# Tuning a minibinder against a Roseivivax DUF6455 protein

The target is a DUF6455 domain-containing protein from Roseivivax, or possibly one domain of it: MVSRKIRDKHETLVSRMADTLGLDLEELGQRGLFPSAERDDAILSCLGCTQLGSCEAFLLDTVAADAAPPYCRNAERFATLSDKAR

The starting design is a 93-residue minibinder: MSELSEEEEEELAAFGGAAYFLLNAPSEEREDFYEELEEEGEEEIYDFMAEFFESLPPKEREEIIEKVEELLKKIRSKGSLIEAFKFIEKELN

Predicted complex (target, then binder):
């Protein structure tokens, strides 16, 4: 599997951000609301983020939030998932 | 821009993705990139970087490709992908 360390790091960041927003991505996936293709797209969007340090600081300092930080390339995706999870 | 072959487009995408990654990633991720290149093989990293490039916003794709196109002949003359990627990182930083 190609680039597993880098891909795994960003998959973890996507999951941590989702958790902070109250989203259970595993559960949403089981419901068909977060298919594997969308997960792959989310990871690639996270990889393209130029604010990794700010993202990591946010995740360390924030237990819960209503929305992802504005620099997060997955912010709109998470908002859509929150709507679907209702 | 001249029309590019499918192979030339994929090459430009792979090097564009790698260039963007290496310019923006922290040093730990850059070290992981080269480690995975040696362990996983050149084809795997090449394909991942091309996929990553295609995921970038159009403006960012245009900006990084402009830089990579200028270096492409020197990139192609390198003896290995590791040497090519290190050359890109050096020239663009």
């Amino acid at each position: 599997m190609v680039s597993r360390k880098i891909r795994d790091k960003h998959e973890t960041l996507v999951s941590r951000m989702a958790d902070t927003l109250g989203l259970d991505l595993e559960e949403l996936g089981q419901r068909g609301l977060f298919p594997s293709a969308e997960r792959d797209d989310a990871i690639l969007s996270c990889l393209g983020c130029t604010q990794l340090g700010s993202c990591e600081a946010f995740l360390l300092d924030t237990v819960a939030a209503d929305a992802a930080p504005p620099y997060c390339r997955n912010a709109e995706r998470f908002a859509t998932l929150s709507d679907k999870a209702r | 821009m001249s029309e590019l072959s499918e192979e030339e487009e994929e090459e430009l995408a792979a090097f564009g993705g790698a260039a963007y990654f290496l310019l923006n990633a922290p040093s730990e991720e850059r070290e992981d990139f080269y480690e995975e290149l040696e362990e996983e093989g050149e084809e795997e990293i090449y394909d991942f970087m091309a996929e990553f490039f295609e995921s970038l916003p159009p403006k960012e794709r245009e900006e990084i490709i402009e830089k990579v196109e200028e270096l492409l002949k020197k990139i192609r003359s390198k003896g290995s992908l590791i040497e090519a990627f290190k050359f890109i990182e050096k020239e663009l930083n």

The site takes in the target's N-terminal tail (M1 to R4) and the helix after it (K5, I6, R7, K9 and H10). It also covers a largely uncharged stretch from L44 to L52, and the loop residue R73. The binder meets it mainly with its first three helices.

Every structure and binding effect here is a computer prediction, with no measurement behind it. Each trial mutates the parent sequence, meaning the best binder so far.

## 1. D32L + E51A

D32 in helix 2 lies against target K5 and I6, and E51 in helix 3 against target L44. What happens when D32L + E51A removes both charges?

The pair is predicted to be neutral and is not kept. L32 touches the same residues, while A51 hardly reaches L44. Neither charge appears essential.

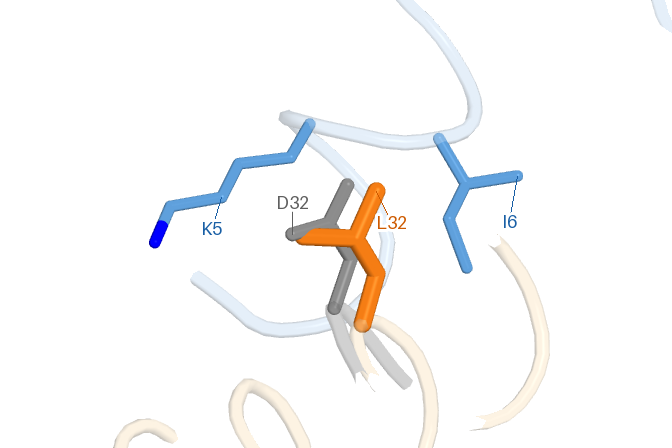
D32L beside target K5 and I6, with the old side chain in gray, the new one in orange and target residues in blue. Only one of the repeated predictions is pictured each time, with dashes for its possible hydrogen bonds; the description keeps to bonds found in a majority of the models.

## 2. E29I

E29 in helix 2 forms a salt bridge with target K9 and a hydrogen bond to target H10. How does the nonpolar E29I fare?

It underperforms badly in silico. No reliable pose emerges, but the likely cost is losing polar bonds with nothing to replace them.

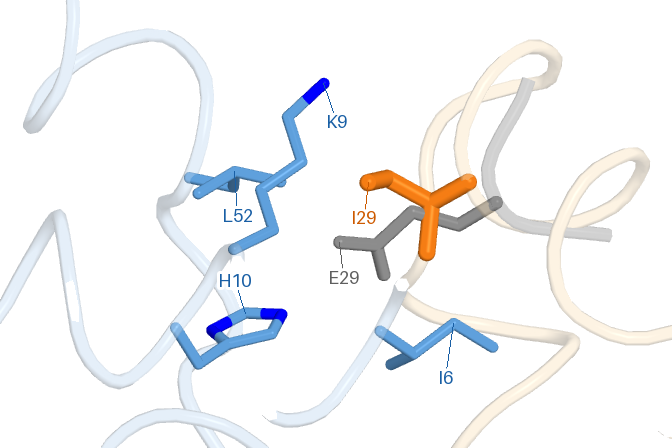
E29I with target I6, K9, H10 and L52.

## 3. F52Q + P57A

F52 in helix 3 covers target L47 and G48, and the loop residue P57 grazes target R73. What does F52Q + P57A do?

Predicted affinity is far lower, and the binder's placement becomes uncertain. Polar glutamine probably suits this nonpolar patch poorly, though losing the rigid proline may contribute.

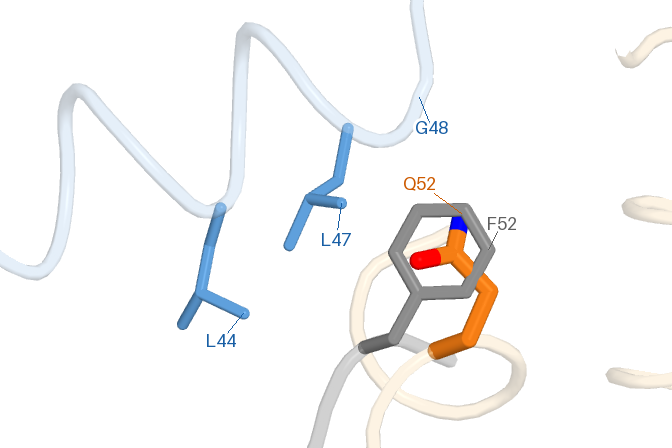
F52Q with target L44, L47 and G48.

## 4. E51M

E51 rests on target L44. What if E51M offers that leucine a flexible, nonpolar neighbor?

The mutation is predicted to be harmless, but brings no gain and is dropped. M51 only brushes L44, so it probably buries little surface. Elsewhere, binder E36 gains a hydrogen bond to the backbone of target R4.

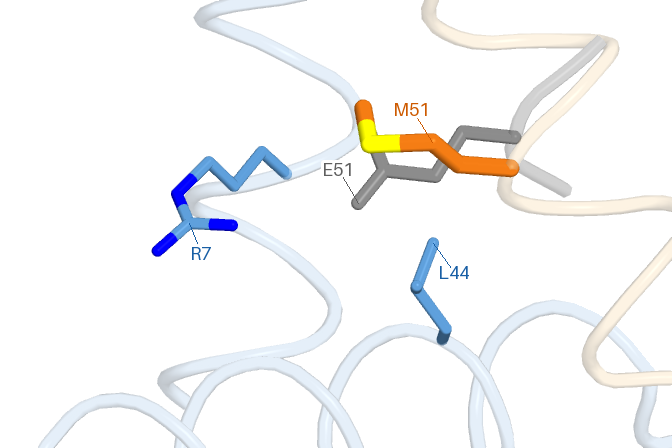
E51M with target R7 and L44.

## 5. F33M + L56H

F33 in helix 2 lightly touches target I6, as the loop residue L56 does target G48 and R73. How does F33M + L56H compare with the parent sequence?

By the model, it is less likely to bind. There is no dependable pose, and such faint original contacts neither explain the loss nor single out a mutation.

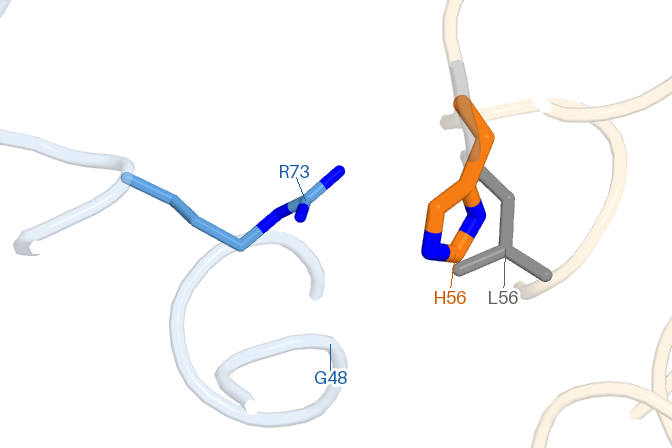
L56H with target G48 and R73.

## 6. F48H

F48 in helix 3 sits against target V2, S3 and L47. What comes of exchanging one ring for another with F48H?

The exchange is predicted to be deleterious, and leaves the pose unresolved. A smaller, more polar ring may be less able to span the target's tail and L47.

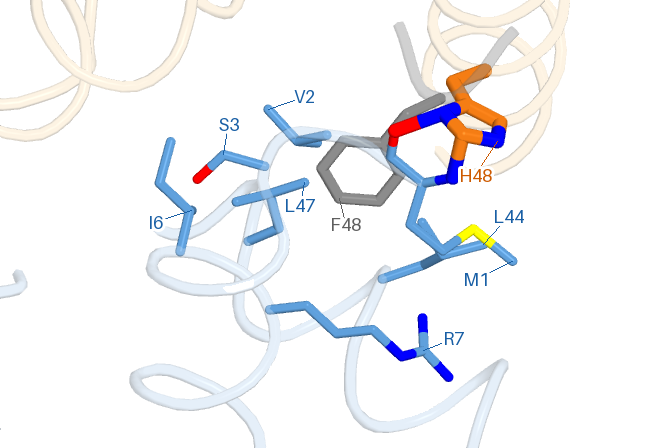
F48H with target M1, V2, S3, I6, R7, L44 and L47.

## 7. E40I + F52V

E40 in helix 2 skims target M1, V2 and S3, while F52 lies over target L47 and G48. What is the effect of E40I + F52V?

The design underperforms severely in silico and cannot be placed reliably. Valine may be too short to replace the ring, although the two effects cannot be separated.

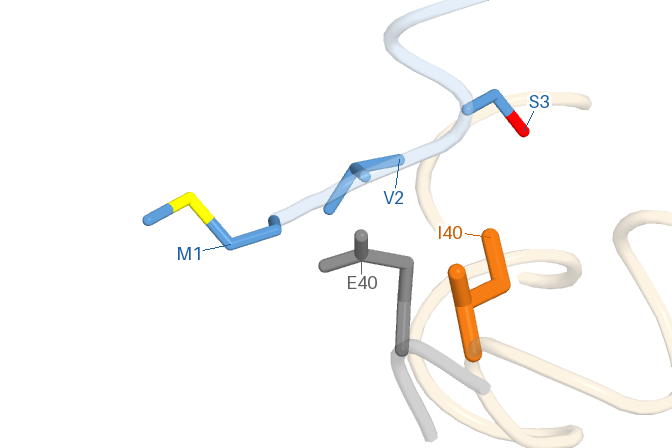
E40I with target M1, V2 and S3.

## 8. Y20H

Y20 in helix 1 leans on target G48 and hydrogen-bonds to its backbone and to target R73. Where does Y20H leave the design?

Predicted affinity is about the same, so the parent sequence stays. H20 keeps the G48 contact but neither hydrogen bond, suggesting that those bonds add little.

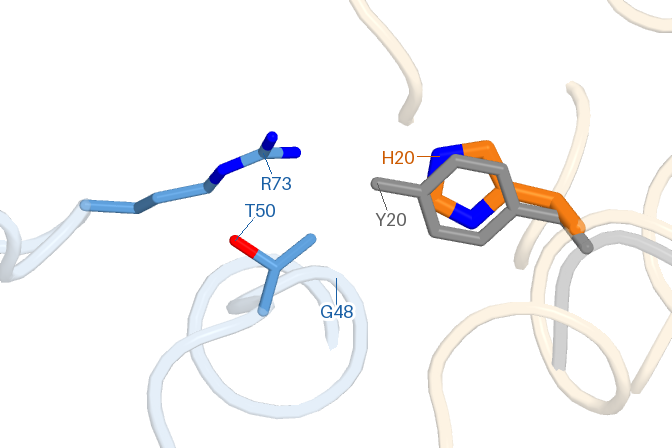
Y20H with target G48, T50 and R73.

## 9. Y20W + E36D

Y20 contacts target G48 and R73. E36 in helix 2 touches target S3, K5 and I6, hydrogen-bonding to the backbone of the last two. What follows from the larger ring and shorter acid of Y20W + E36D?

Predicted affinity is far higher, and both mutations enter the parent sequence. W20 gives up tyrosine's hydrogen bonds and covers target G48 and T50. D36 retains the backbone bonds and lies against target R4 and K5. R4 also gains a contact with binder E40 and a salt bridge with binder E44. The shorter acid may let the target's tail settle more favorably, though this trial alone cannot divide the credit.

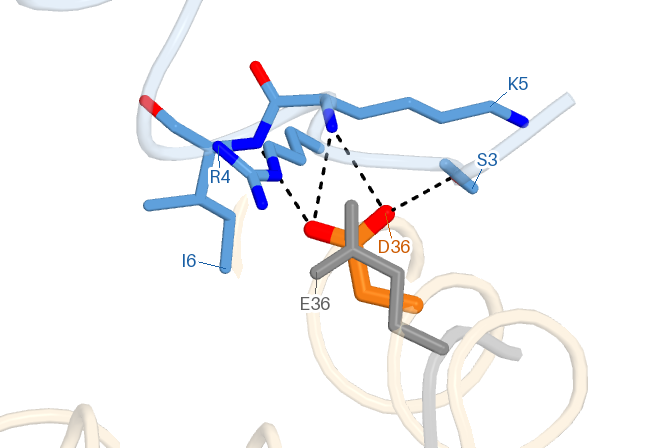
E36D with target S3, R4, K5 and I6.

## 10. D36E

D36 now touches target R4 and K5 and bonds to the backbone of K5 and I6. What happens if D36E restores glutamate while W20 stays?

The reversal is predicted to be harmful. The backbone bonds survive, but target R4 loses its contacts with binder positions 36, 40 and 44. Aspartate therefore contributes in its own right, probably through its length, since the charge is unchanged.

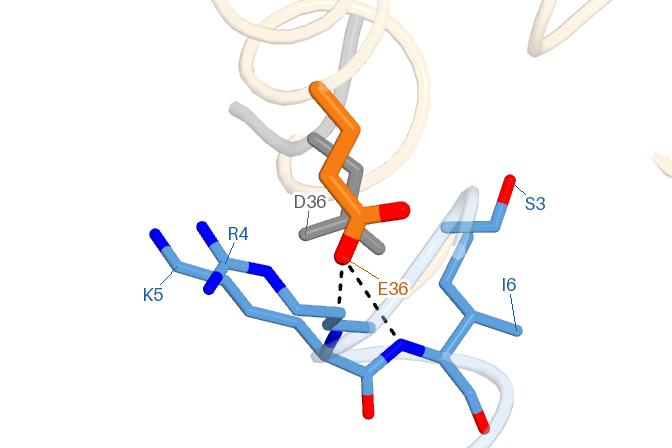
D36E with target S3, R4, K5 and I6.

## 11. D32L + F33L

In this parent sequence, D32 meets target K5 and F33 meets target I6. How does helix 2 take to D32L + F33L?

The pair outperforms the parent sequence in silico and is carried forward. L32 reaches both K5 and I6, and L33 stays on I6. A more nonpolar setting for I6 is a plausible reason, but neither leucine is tested alone.

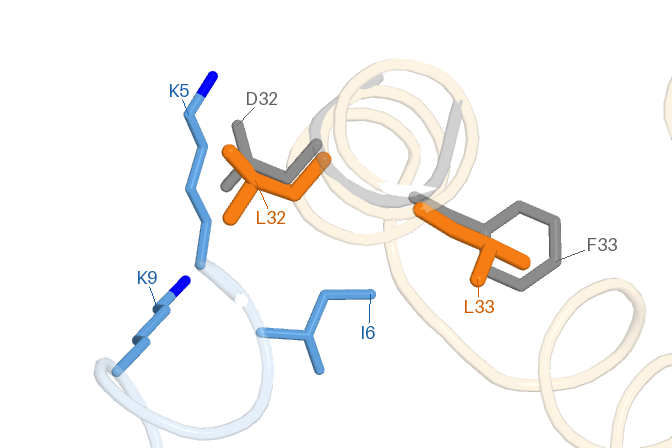
D32L + F33L with target K5, I6 and K9.

## 12. E40V + F52L

E40 now touches target V2 and S3 and hydrogen-bonds to the S3 backbone, while F52 still covers target L47 and G48. What does E40V + F52L bring?

The model finds this design far less likely to bind. V40 only grazes V2, and the new leucine reaches L47 but misses G48. Binder W20 gains contacts, while F21 loses target L47 and D36 loses its bond to the target I6 backbone. Either shortened side chain could have shifted the fit.

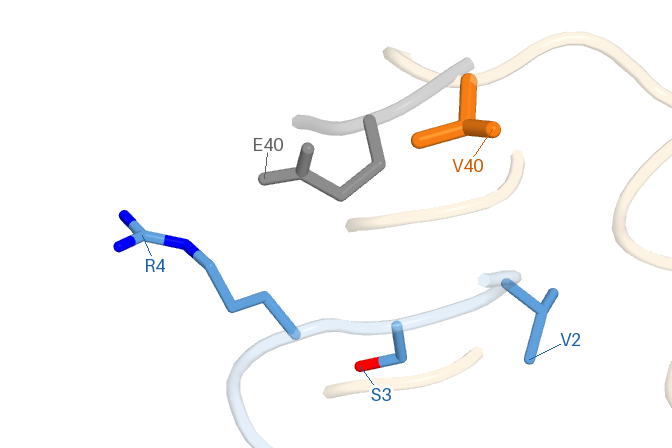
E40V with target V2, S3 and R4.

## 13. F52M

The ring of F52 spans target L47 and G48. How does a flexible nonpolar chain, F52M, perform there?

It is predicted to be strongly deleterious. Like leucine, methionine holds L47 and loses G48. Glycine leaves its backbone exposed, and a broad, flat ring probably covers it best, consistent with the losses in the glutamine, valine and leucine designs.

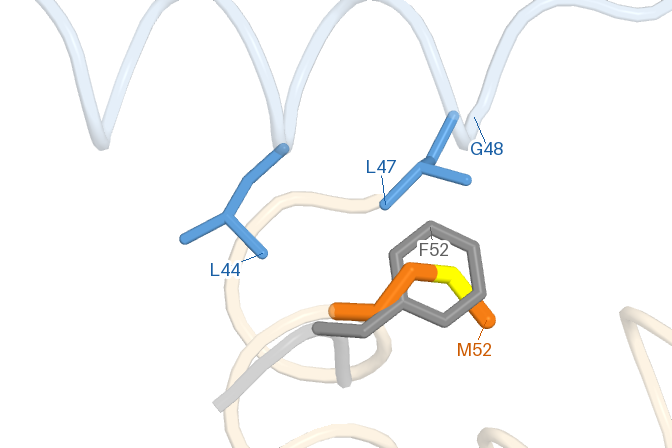
F52M with target L44, L47 and G48.

## 14. L33I

L33 sits against target I6. What happens when L33I moves the side chain's branch point?

Predicted affinity falls sharply. I33 still touches I6, and binder E29 and F48 join it, while E40 leaves target S3 and F48 leaves target L44. These shifts do not clearly explain so large a loss; branching next to the backbone may disturb the packing of helix 2.

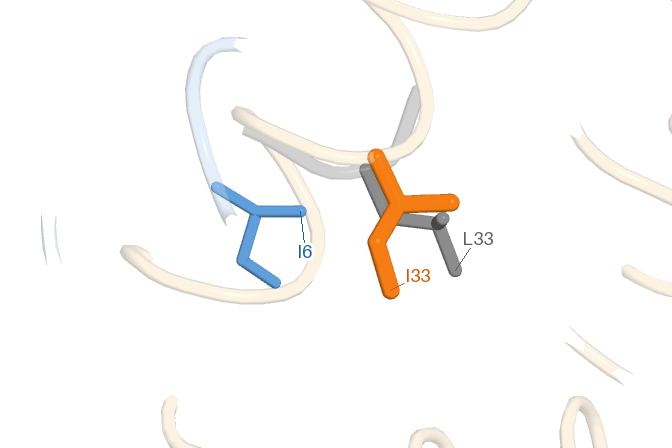
L33I with target I6.

## 15. E51A

E51 now makes only glancing contact with target L44. What does E51A do by itself?

It is predicted to be beneficial and joins the parent sequence. A51 touches L44 just as lightly, so contacts do not explain the gain. Alanine may stabilize the helix or remove an unhelpful charge. Its neutral showing alongside D32L in trial 1 suggests that context matters.

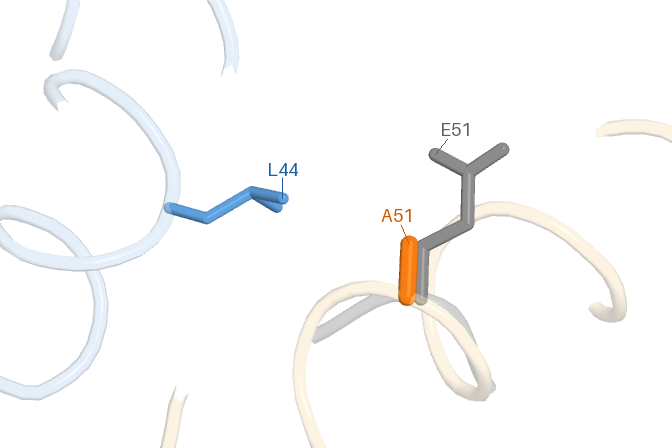
E51A with target L44.

## 16. E29I

E29 keeps its salt bridge to target K9 and hydrogen bond to target H10, and also touches target L52. How does E29I fare in this parent sequence?

As in trial 2, it is predicted to be very harmful. I29 lies against K9 and L52 but loses H10 and the salt bridge. Nonpolar contact apparently cannot make up the difference, even with binder N24 reaching target T50.

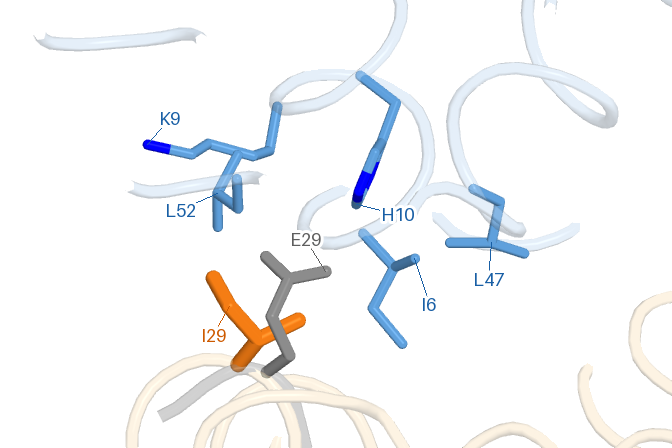
E29I with target I6, K9, H10, L47 and L52.

## 17. F21I + E29I

F21 in helix 1 contacts target I6 and L47, while E29 engages target K9, H10 and L52. What results from F21I + E29I?

The pair performs about as well as the parent sequence in silico and is not adopted. I21 keeps only L47, while I29 touches K9, H10 and L52. Binder P26 meets target L52, and binder E28 takes over the K9 salt bridge, despite nearing the like charge of target E56. F21I thus offsets E29I, perhaps by making room for this rearrangement.

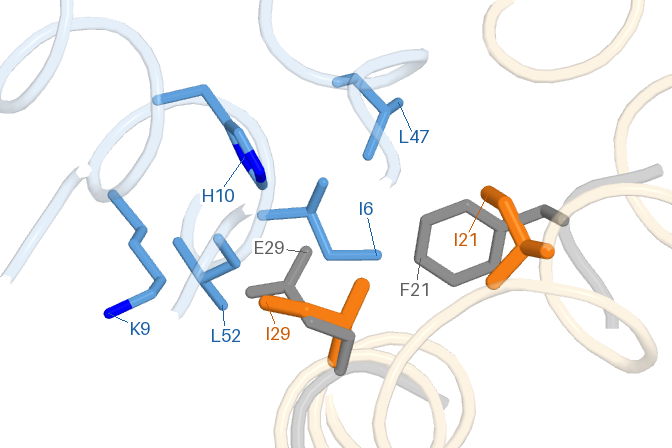
F21I + E29I with target I6, K9, H10, L47 and L52.

## 18. E3G + A25G

E3 and A25 sit in binder loops, without lasting contact with the target. What does E3G + A25G change?

Predicted affinity is lower. Neither glycine makes a steady contact, so the interface offers no explanation. Added flexibility, perhaps between helices 1 and 2, may be responsible.

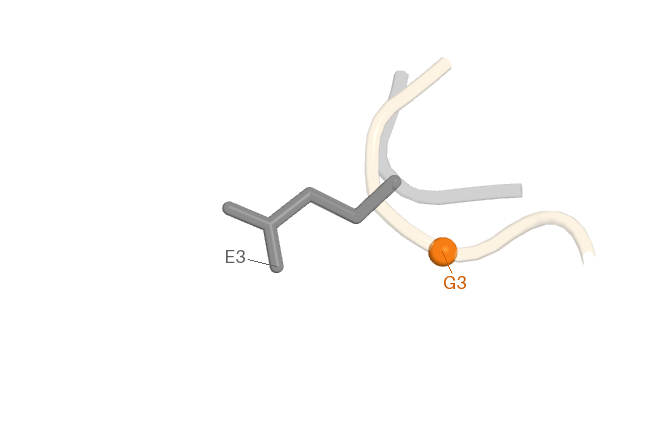
E3G, with no target residue close enough to draw.

## What this target wants from a binder

The best design comes from trial 15, carries Y20W + D32L + F33L + E36D + E51A, and far outperforms the start in silico: MSELSEEEEEELAAFGGAAWFLLNAPSEERELLYEDLEEEGEEEIYDFMAAFFESLPPKEREEIIEKVEELLKKIRSKGSLIEAFKFIEKELN

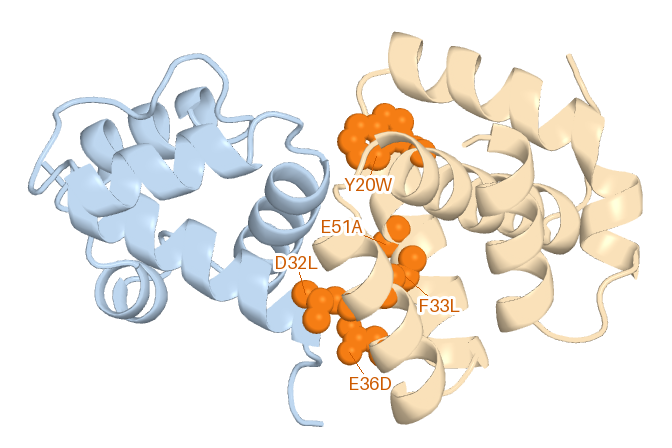
The final complex, with the target in pale blue, the binder in pale orange and side chains that differ from the start as orange spheres.

In this confidently modelled interface, the predictions favor aromatic cover over the target's uncharged patch. Binder F52 lies on target L47 and G48, and F48 on target R7, L44 and L47. Binder position 20 accepts different rings, with tryptophan reaching target G48 and T50. Alanine is preferred to glutamate at binder position 51.

Along the target's N-terminal segment, they favor well-placed acids. Binder D36 bonds to the backbone of target K5 and I6, and E29 pairs with target K9 and H10. The binder's L32 and L33, favored as a pair, give target I6 nonpolar neighbors alongside F21. Salt bridges from binder E35 and E39 to target K5, and from E60 to target R73, are modelled but untested.

The predictions argue against replacing binder F52, placing histidine at 48, lengthening D36, putting isoleucine at 33, or introducing glycines at both 3 and 25. They also disfavor isoleucine at 29 without a compensating change such as F21I.